Side-chain substitutions in a minibinder against YtxJ

The target is the bacillithiol system redox-active protein YtxJ, or possibly one domain of it. Its binding site is made of several loops and parts of the neighboring helices, and the binder is a helical miniprotein of 74 residues.

Target sequence: MKTLTRINTIEQLNDGIALSSEAPLLLFKHSTRCPISAHAYKEVSAYLQDSPADEVNYSIIYVVEDRSVSLEAADRLGVRHESPQVILVKNGTPVWHTSHSQITSSGLSSVLSES

Starting binder sequence: SEEEERIAFIIEEFKRAIRSQVEFELEKRGAEKDRKVRKELYRKLFAIYAAFLRKLGEERLLALLKEWVEEVKQ

Backbone model:
């Protein structure tokens, strides 16, 4: 069982990206105002409760509350901002991302078991 | 103002998410050029978002969403 670690400062974002050279970072952009994002949150939570990959760091950015951090992530990683969105980061580079209703617990399991 | 910037940011995210879902469903159905199906998909997603925003008390966002959906119905 794993939990999401909130990234709410630029320093935390930069640290998370830098540490992706040691273990992959799964970054989840979530909106508290969006029903599609609420569903994605349930999918991510279901994945984390049922045999999640152990050597992955799981983090969340609240896109409304921490808008500047969310936009900085898009700029730093070169991935167009979407919400909800998951981005898998390895060695400071986005290697996979998906958004909206394509975020599923089975999709996360598939992608992260191949790491 | 910060509140106006927050609202503008959120509504643009809604538009992109709704458009993305509509296009995804249209592609799955092979109905990309079917205006009737497109209009119905927007109507259904709007109803879901409107109910969600009403429950949250987000009246300004709801008003903007209603305005945008009327434009889309064109």
């Amino acid at each position: 069982m794993k939990t999401l670690t909130r990234i709410n400062t630029i320093e935390q974002l930069n640290d998370g990206i830098a540490l992706s050279s040691e273990a992959p970072l799964l970054l989840f952009k979530h909106s508290t105002r969006c029903p599609i994002s609420a569903h994605a949150y349930k999918e991510v939570s279901a994945y984390l409760q049922d045999s999640p990959a152990d050597e992955v760091n799981y983090s969340i950015i609240y896109v409304v509350e921490d808008r500047s951090v969310s936009l900085e992530a898009a700029d730093r990683l070169g991935v167009r901002h979407e919400s909800p969105q998951v981005i898998l980061v390895k060695n400071g580079t986005p290697v996979w991302h998906t958004s909206h209703s394509q975020i599923t617990s089975s999709g996360l399991s598939s992608v992260l078991s191949e790491s | 103002s910060e509140e106006e910037e927050r609202i503008a940011f959120i509504i643009e995210e809604f538009k992109r998410a709704i458009r993305s879902q509509v296009e995804f469903e249209l592609e799955k159905r092979g109905a990309e050029k079917d205006r009737k199906v497109r209009k119905e998909l927007y109507r259904k997603l709007f109803a879901i978002y409107a109910a969600f925003l009403r429950k949250l008390g987000e009246e300004r966002l709801l008003a903007l969403l209603k305005e945008w959906v009327e434009e889309v119905k064109q």

The binder's first helix lies across target residues including V64, L71, H81, E82, H100 and S101, while its second helix faces the target's stretch from R33 to I36. Every structure and every effect on binding described here is computed, not measured. Each step makes one substitution in the reference, meaning the best binder design so far.

Step 1. What follows from L to E at position 56, where the binder's second helix rests a leucine against target R33? Prediction: Predicted binding is essentially unchanged, and L56 stays. Although opposite in charge to the arginine, the glutamate finds no lasting partner on the target, and binder R16 loses its hydrogen bond to the backbone of target H81. The leucine's contact seems to matter little.

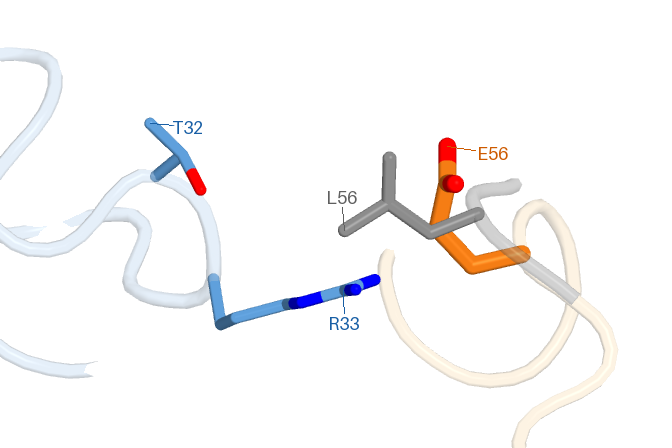
L to E at position 56 beside target T32 and R33, with the old side chain in gray, the new one in orange and target residues in blue. These views use one predicted model apiece and draw its polar contacts as dashes; a bond that most other predictions lack is treated as absent in the text.

Step 2. Binder Y49, in the second helix, covers target C34, P35 and I36. How does Y to L at position 49 fare? Prediction: The calculation has no real preference, so the reference stands. Leucine reaches only target P35, and contacts made by binder R16, I48 and L56 drop away. Shedding the polar hydroxyl may offset the lost packing.

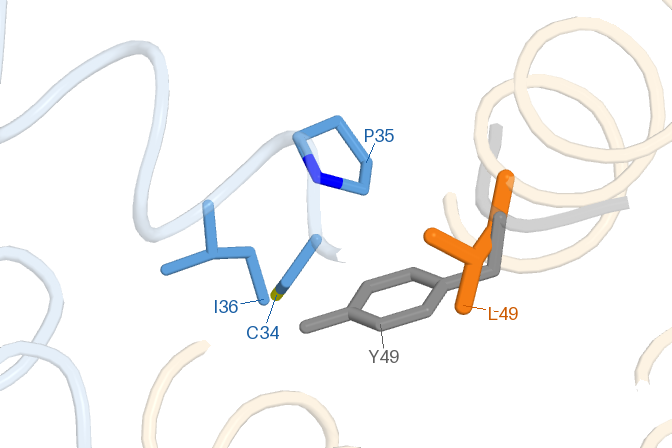
Y to L at position 49, with target C34, P35 and I36.

Step 3. In the first helix, binder F14 lies against target R33 and C34. What does F to L at position 14 do? Prediction: The variant is expected to be a much stronger binder and becomes the reference. Leucine keeps only the contact with target C34, so the contacts alone do not explain the gain. A smaller nonpolar side chain may let the helix settle more comfortably against this loop.

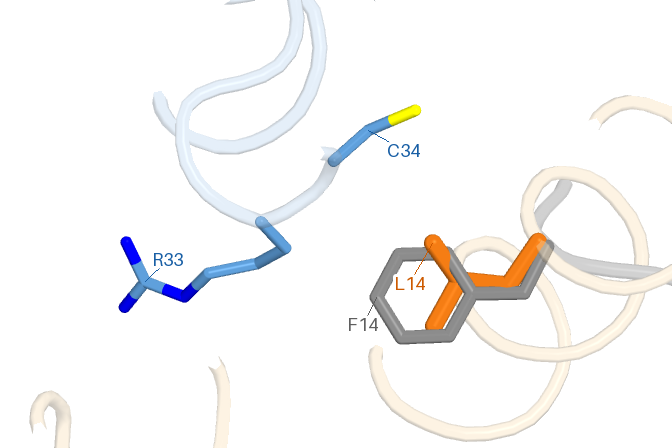
F to L at position 14, with target R33 and C34.

Step 4. What is the effect of F to Y at position 52, whose ring extends from the second helix onto target R33, C34 and P35? Prediction: The predicted effect is neutral, and F52 is retained. Tyrosine touches the same residues, suggesting that the added hydroxyl neither helps nor gets in the way.

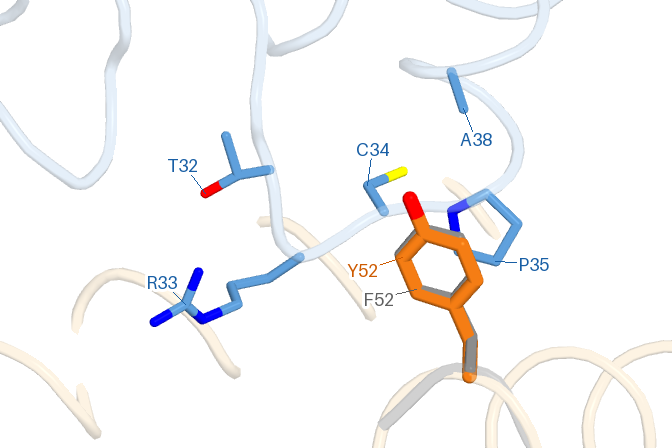
F to Y at position 52, with target T32, R33, C34, P35 and A38.

Step 5. Binder E13, in the first helix, leans on target H81 and forms a hydrogen bond with it. What comes of E to D at position 13? Prediction: Predicted binding is improved, and D13 is carried forward. Aspartate hydrogen-bonds to target H81 and S83, although binder R16 gives up its bond to the target H81 backbone. With the same charge on a chain one carbon shorter, the carboxylate probably sits better against this polar loop.

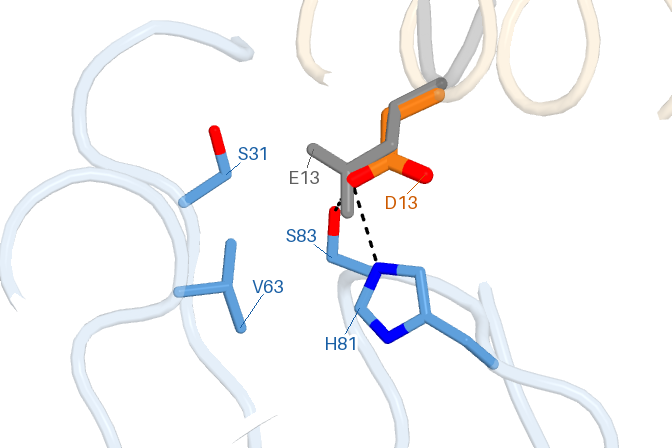
E to D at position 13, with target S31, V63, H81 and S83.

Step 6. What about D to Y at position 13, replacing the aspartate that bonds to target H81 and S83? Prediction: The substitution is strongly disfavored by the calculation, and D13 stays. No reliable bound arrangement emerges, so new contacts cannot be assigned. A bulky neutral ring is probably a poor match for a spot that accommodates acidic side chains.

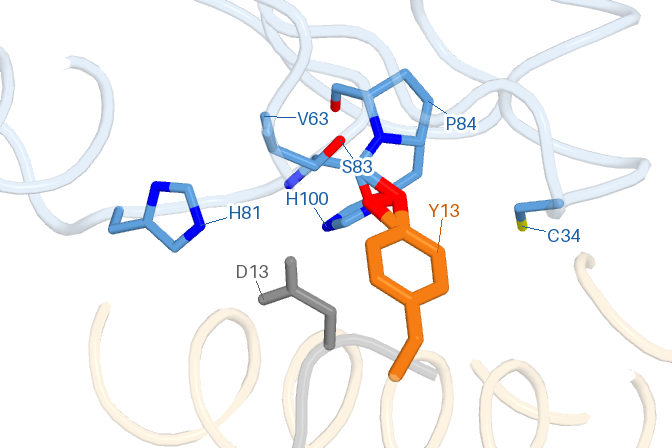
D to Y at position 13, with target residues including H81, S83 and H100.

Step 7. Binder L14 touches target C34. How does the design respond to L to Y at position 14? Prediction: Predicted binding is sharply reduced, so the reference keeps leucine. Tyrosine meets target R33 and C34 and hydrogen-bonds to that arginine's backbone, while binder A17 gains contact with target H100. However, binder L56 and E58 no longer pack against target R33. The large ring may disturb the fit around the arginine by more than a new hydrogen bond can repay.

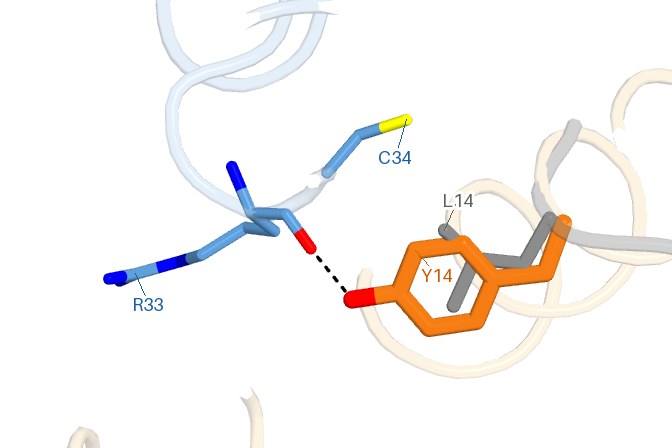
L to Y at position 14, with target R33 and C34.

Step 8. Binder R16, in the first helix, forms a salt bridge with target E82 while lying against the positively charged target R80. What happens with R to N at position 16? Prediction: Predicted binding stays about level, and R16 remains. Asparagine only grazes target R80 and H100, and binder F52 picks up target A38. Losing an attraction and a repulsion together may leave little net change.

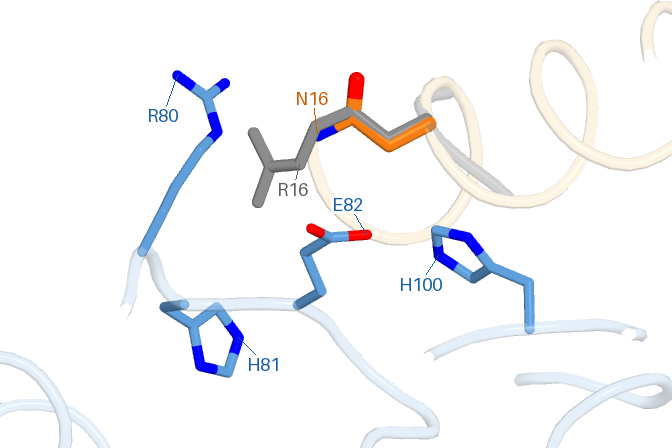
R to N at position 16, with target R80, H81, E82 and H100.

Step 9. How does F to H at position 52 affect the design, given that the phenylalanine covers target R33, C34 and P35? Prediction: It is neither favored nor disfavored by the calculation, and the reference is kept. Histidine retains target R33 and P35, loses C34 and hydrogen-bonds to the backbone of target T32. Binder L14 and L53 also come into contact with target R33. These gains plausibly balance the loss of a more hydrophobic ring.

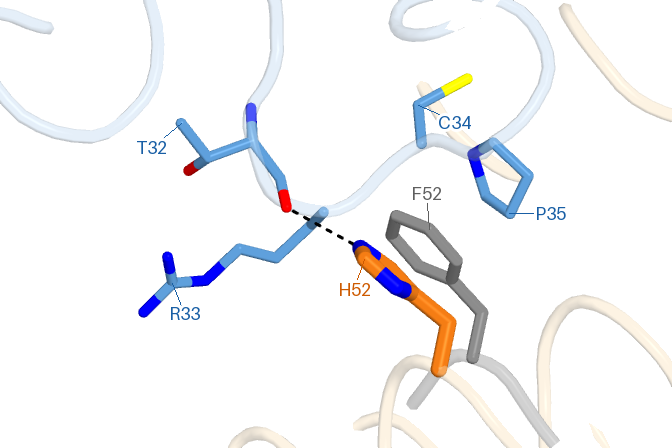
F to H at position 52, with target T32, R33, C34 and P35.

Step 10. What results from L to I at position 14, which swaps the leucine on target C34 for its isomer? Prediction: The variant is expected to be a far weaker binder and is set aside. Isoleucine merely brushes target R33, while binder F52 loses target C34 and binder L56 loses target R33. Isoleucine branches closer to the backbone, so shape appears to matter here as well as size.

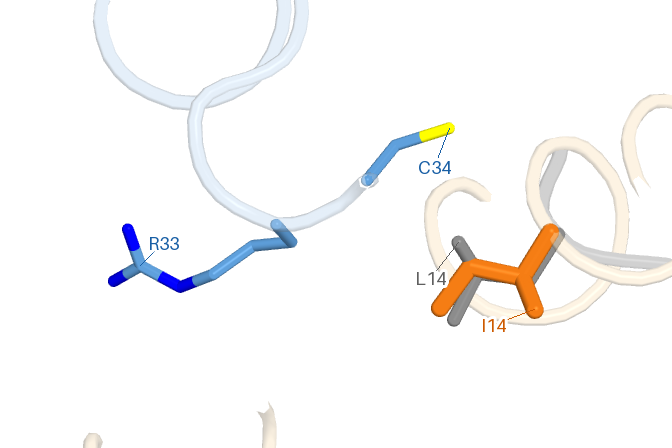
L to I at position 14, with target R33 and C34.

Step 11. Binder F9, in the first helix, nestles among target V63, R67, L71 and H81. What does F to Q at position 9 bring? Prediction: The predicted effect is strongly negative, and F9 stays. The variant cannot be placed on the target with confidence. Polar, flexible glutamine probably cannot replace the broad nonpolar face that the ring presents to this patch.

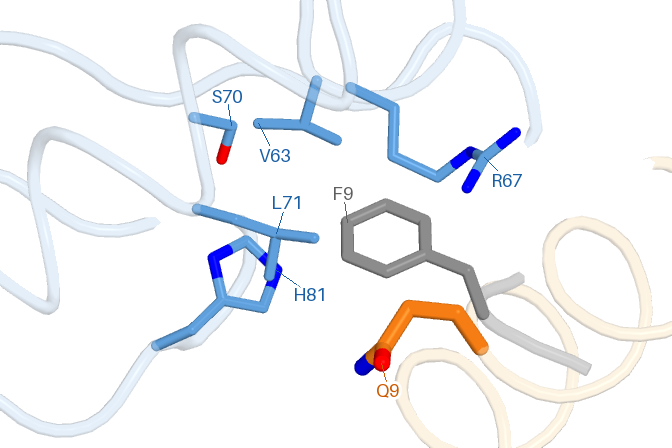
F to Q at position 9, laid onto the reference's pose, with target V63, R67, S70, L71 and H81.

Step 12. From a binder loop, E58 lies along target R33 and forms a salt bridge with it. How does E to W at position 58 turn out? Prediction: It is predicted to diminish binding greatly, so E58 is retained. Tryptophan still touches the arginine, but the salt bridge is gone, as is the contact from binder L56. This points to a need for negative charge, though the bulk of tryptophan could also contribute.

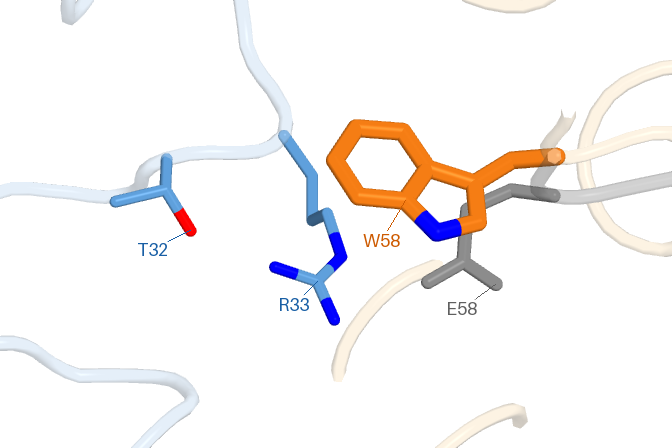
E to W at position 58, with target T32 and R33.

Step 13. With D13 now in the reference, binder F52 still rests on target R33, C34 and P35. What does F to Y at position 52 do in this setting? Prediction: Once more, predicted binding is about the same, and F52 stays. Tyrosine preserves those contacts, and its hydroxyl again appears to add nothing.

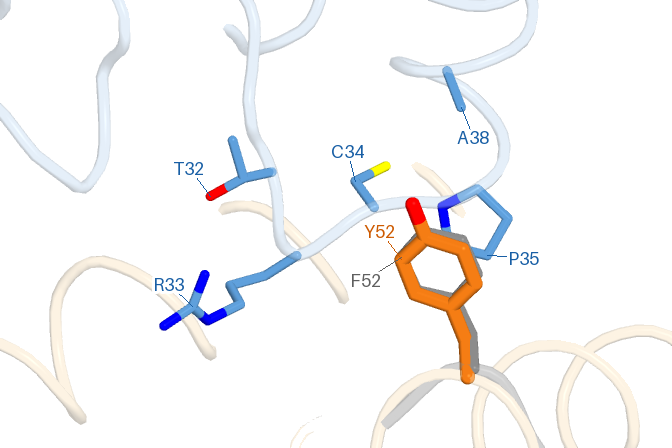
F to Y at position 52, shown among target T32, R33, C34, P35 and A38.

Step 14. In the current reference, binder Y49 contacts target C34 and P35. What follows from Y to F at position 49? Prediction: The substitution is predicted to boost binding and joins the reference. Phenylalanine covers target C34, P35 and I36, and binder F52 now reaches target A38. This nonpolar patch seems to prefer a ring without a hydroxyl. That would also fit step 2, where leucine removes the hydroxyl but sacrifices the ring's reach.

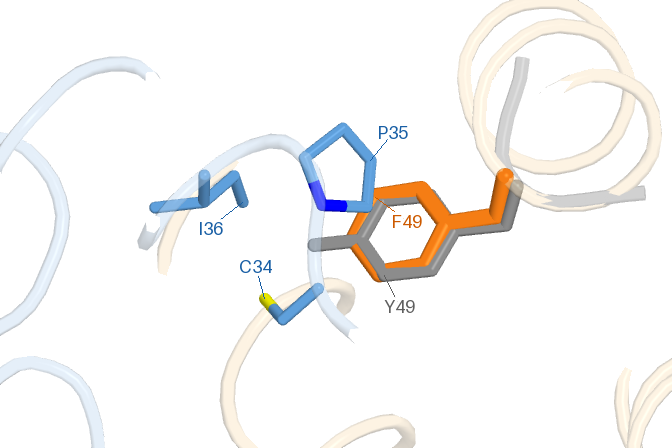
Y to F at position 49, with target C34, P35 and I36.

Step 15. Binder S20, in the first helix, touches target H100 and hydrogen-bonds to it. What is the effect of S to R at position 20? Prediction: Predicted binding hardly moves, and serine is kept. Arginine lies against the histidine without the hydrogen bond. Either that bond contributes little or the longer side chain makes up for it.

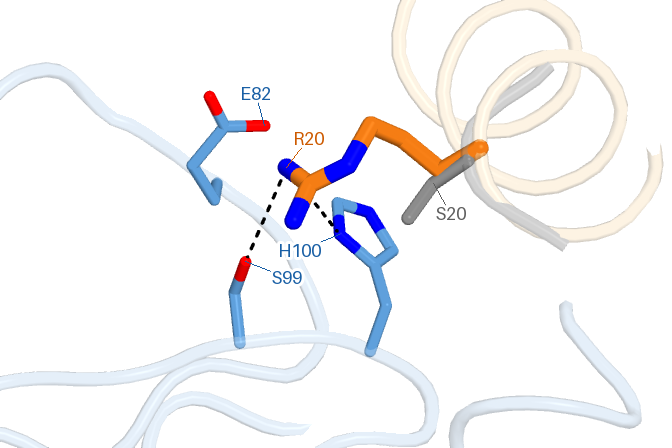
S to R at position 20, with target E82, S99 and H100.

Step 16. What comes of L to R at position 14, where the leucine sits on target C34? Prediction: This variant is heavily disfavored by the calculation, and L14 remains. The modelling gives no trustworthy complex. A long, positive side chain would probably be hard to fit into this apparently snug spot, especially beside target R33.

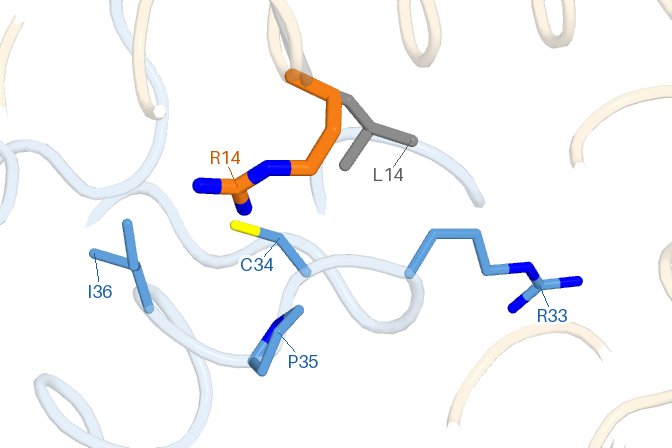
L to R at position 14, laid onto the reference's pose, with target R33, C34, P35 and I36.

Step 17. Binder Q21, in the first helix, rests against target I36 and hydrogen-bonds to target S101. How does Q to I at position 21 fare? Prediction: Predicted binding is greatly reduced, so Q21 stays. Where the variant would sit is uncertain. Isoleucine is shorter and its side chain cannot form hydrogen bonds, which suggests that glutamine's reach, its polar tip or both are important.

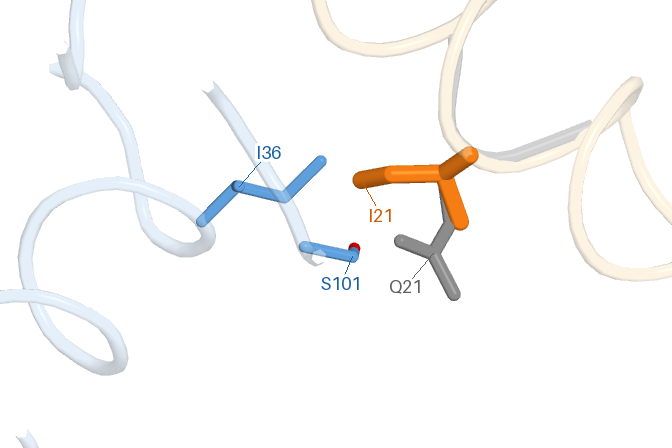
Q to I at position 21, laid onto the reference's pose, with target I36 and S101.

Step 18. With F49 now in the reference, binder F9 still contacts target V63, R67, L71 and H81. What does F to Q at position 9 do here? Prediction: The variant is again expected to be a much weaker binder, and the reference stands. As before, no dependable binding geometry is found. The gain in the second helix apparently cannot compensate for losing this ring from the first.

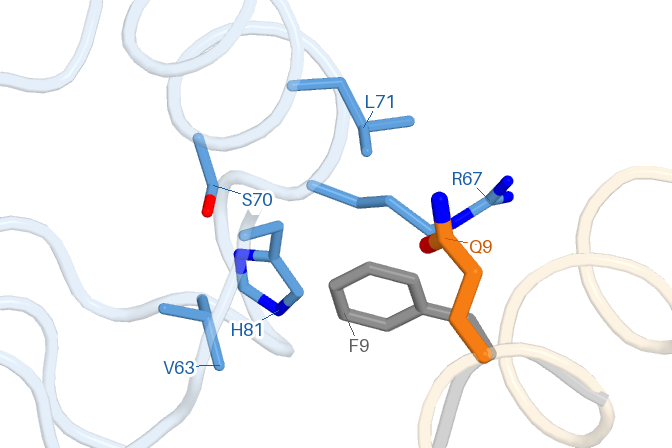
F to Q at position 9, overlaid on the reference's pose among target V63, R67, S70, L71 and H81.

Step 19. Binder F52 now spans target R33, C34, P35 and A38. What happens with F to M at position 52? Prediction: The predicted effect is negligible, and F52 is kept. Methionine holds all of these except target A38, while binder F24 gains contact with target S101. An aromatic ring seems unnecessary as long as the side chain covers the surface.

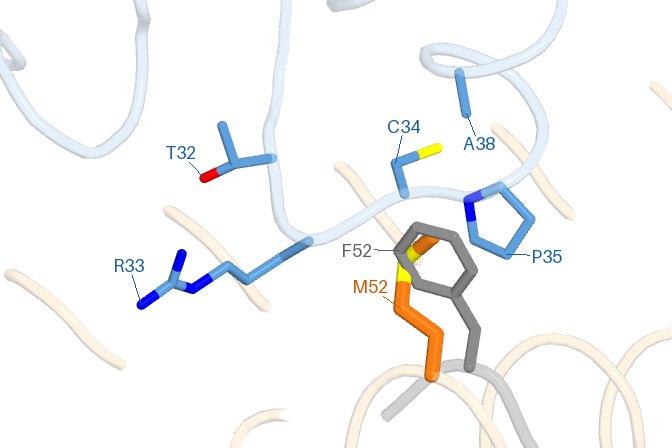
F to M at position 52, with target T32, R33, C34, P35 and A38.

The best design overall is the one from step 14, which is expected to be a much stronger binder than the start. It combines F to L at position 14, E to D at position 13 and Y to F at position 49.

Final binder sequence: SEEEERIAFIIEDLKRAIRSQVEFELEKRGAEKDRKVRKELYRKLFAIFAAFLRKLGEERLLALLKEWVEEVKQ

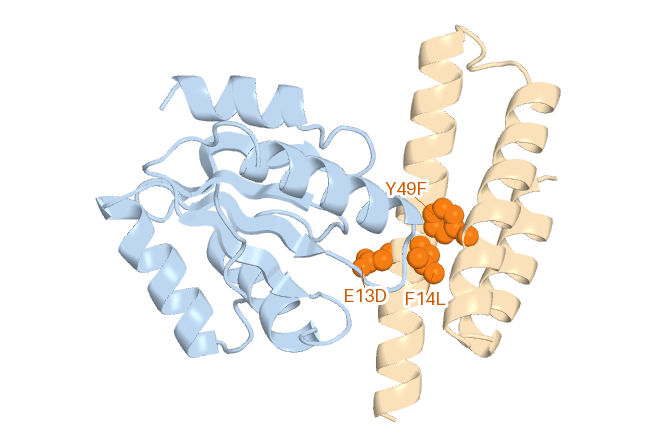
The whole final complex, with the target in pale blue, the binder in pale orange and the side chains that differ from the start as orange spheres.

On the binder's first helix, the predictions favor phenylalanine at position 9 against target V63, R67, L71 and H81, and a short acidic side chain at position 13. In the final model, that aspartate keeps its hydrogen bond to target H81, though not the one to target S83. They also favor leucine at position 14 against target C34, and glutamine at position 21 reaching target I36 and S101. Beyond that helix, they favor a nonpolar ring at position 49 over target C34, P35 and I36, and glutamate at position 58 paired with target R33.

Binder positions 16, 20, 52 and 56 tolerate the substitutions tried, with no predicted gain. The calculations argue against glutamine at position 9, tyrosine at 13, an aromatic ring, isoleucine or arginine at 14, isoleucine at 21 and tryptophan at 58. For this target, they favor side chains of matching length, shape and charge over those that simply add contacts.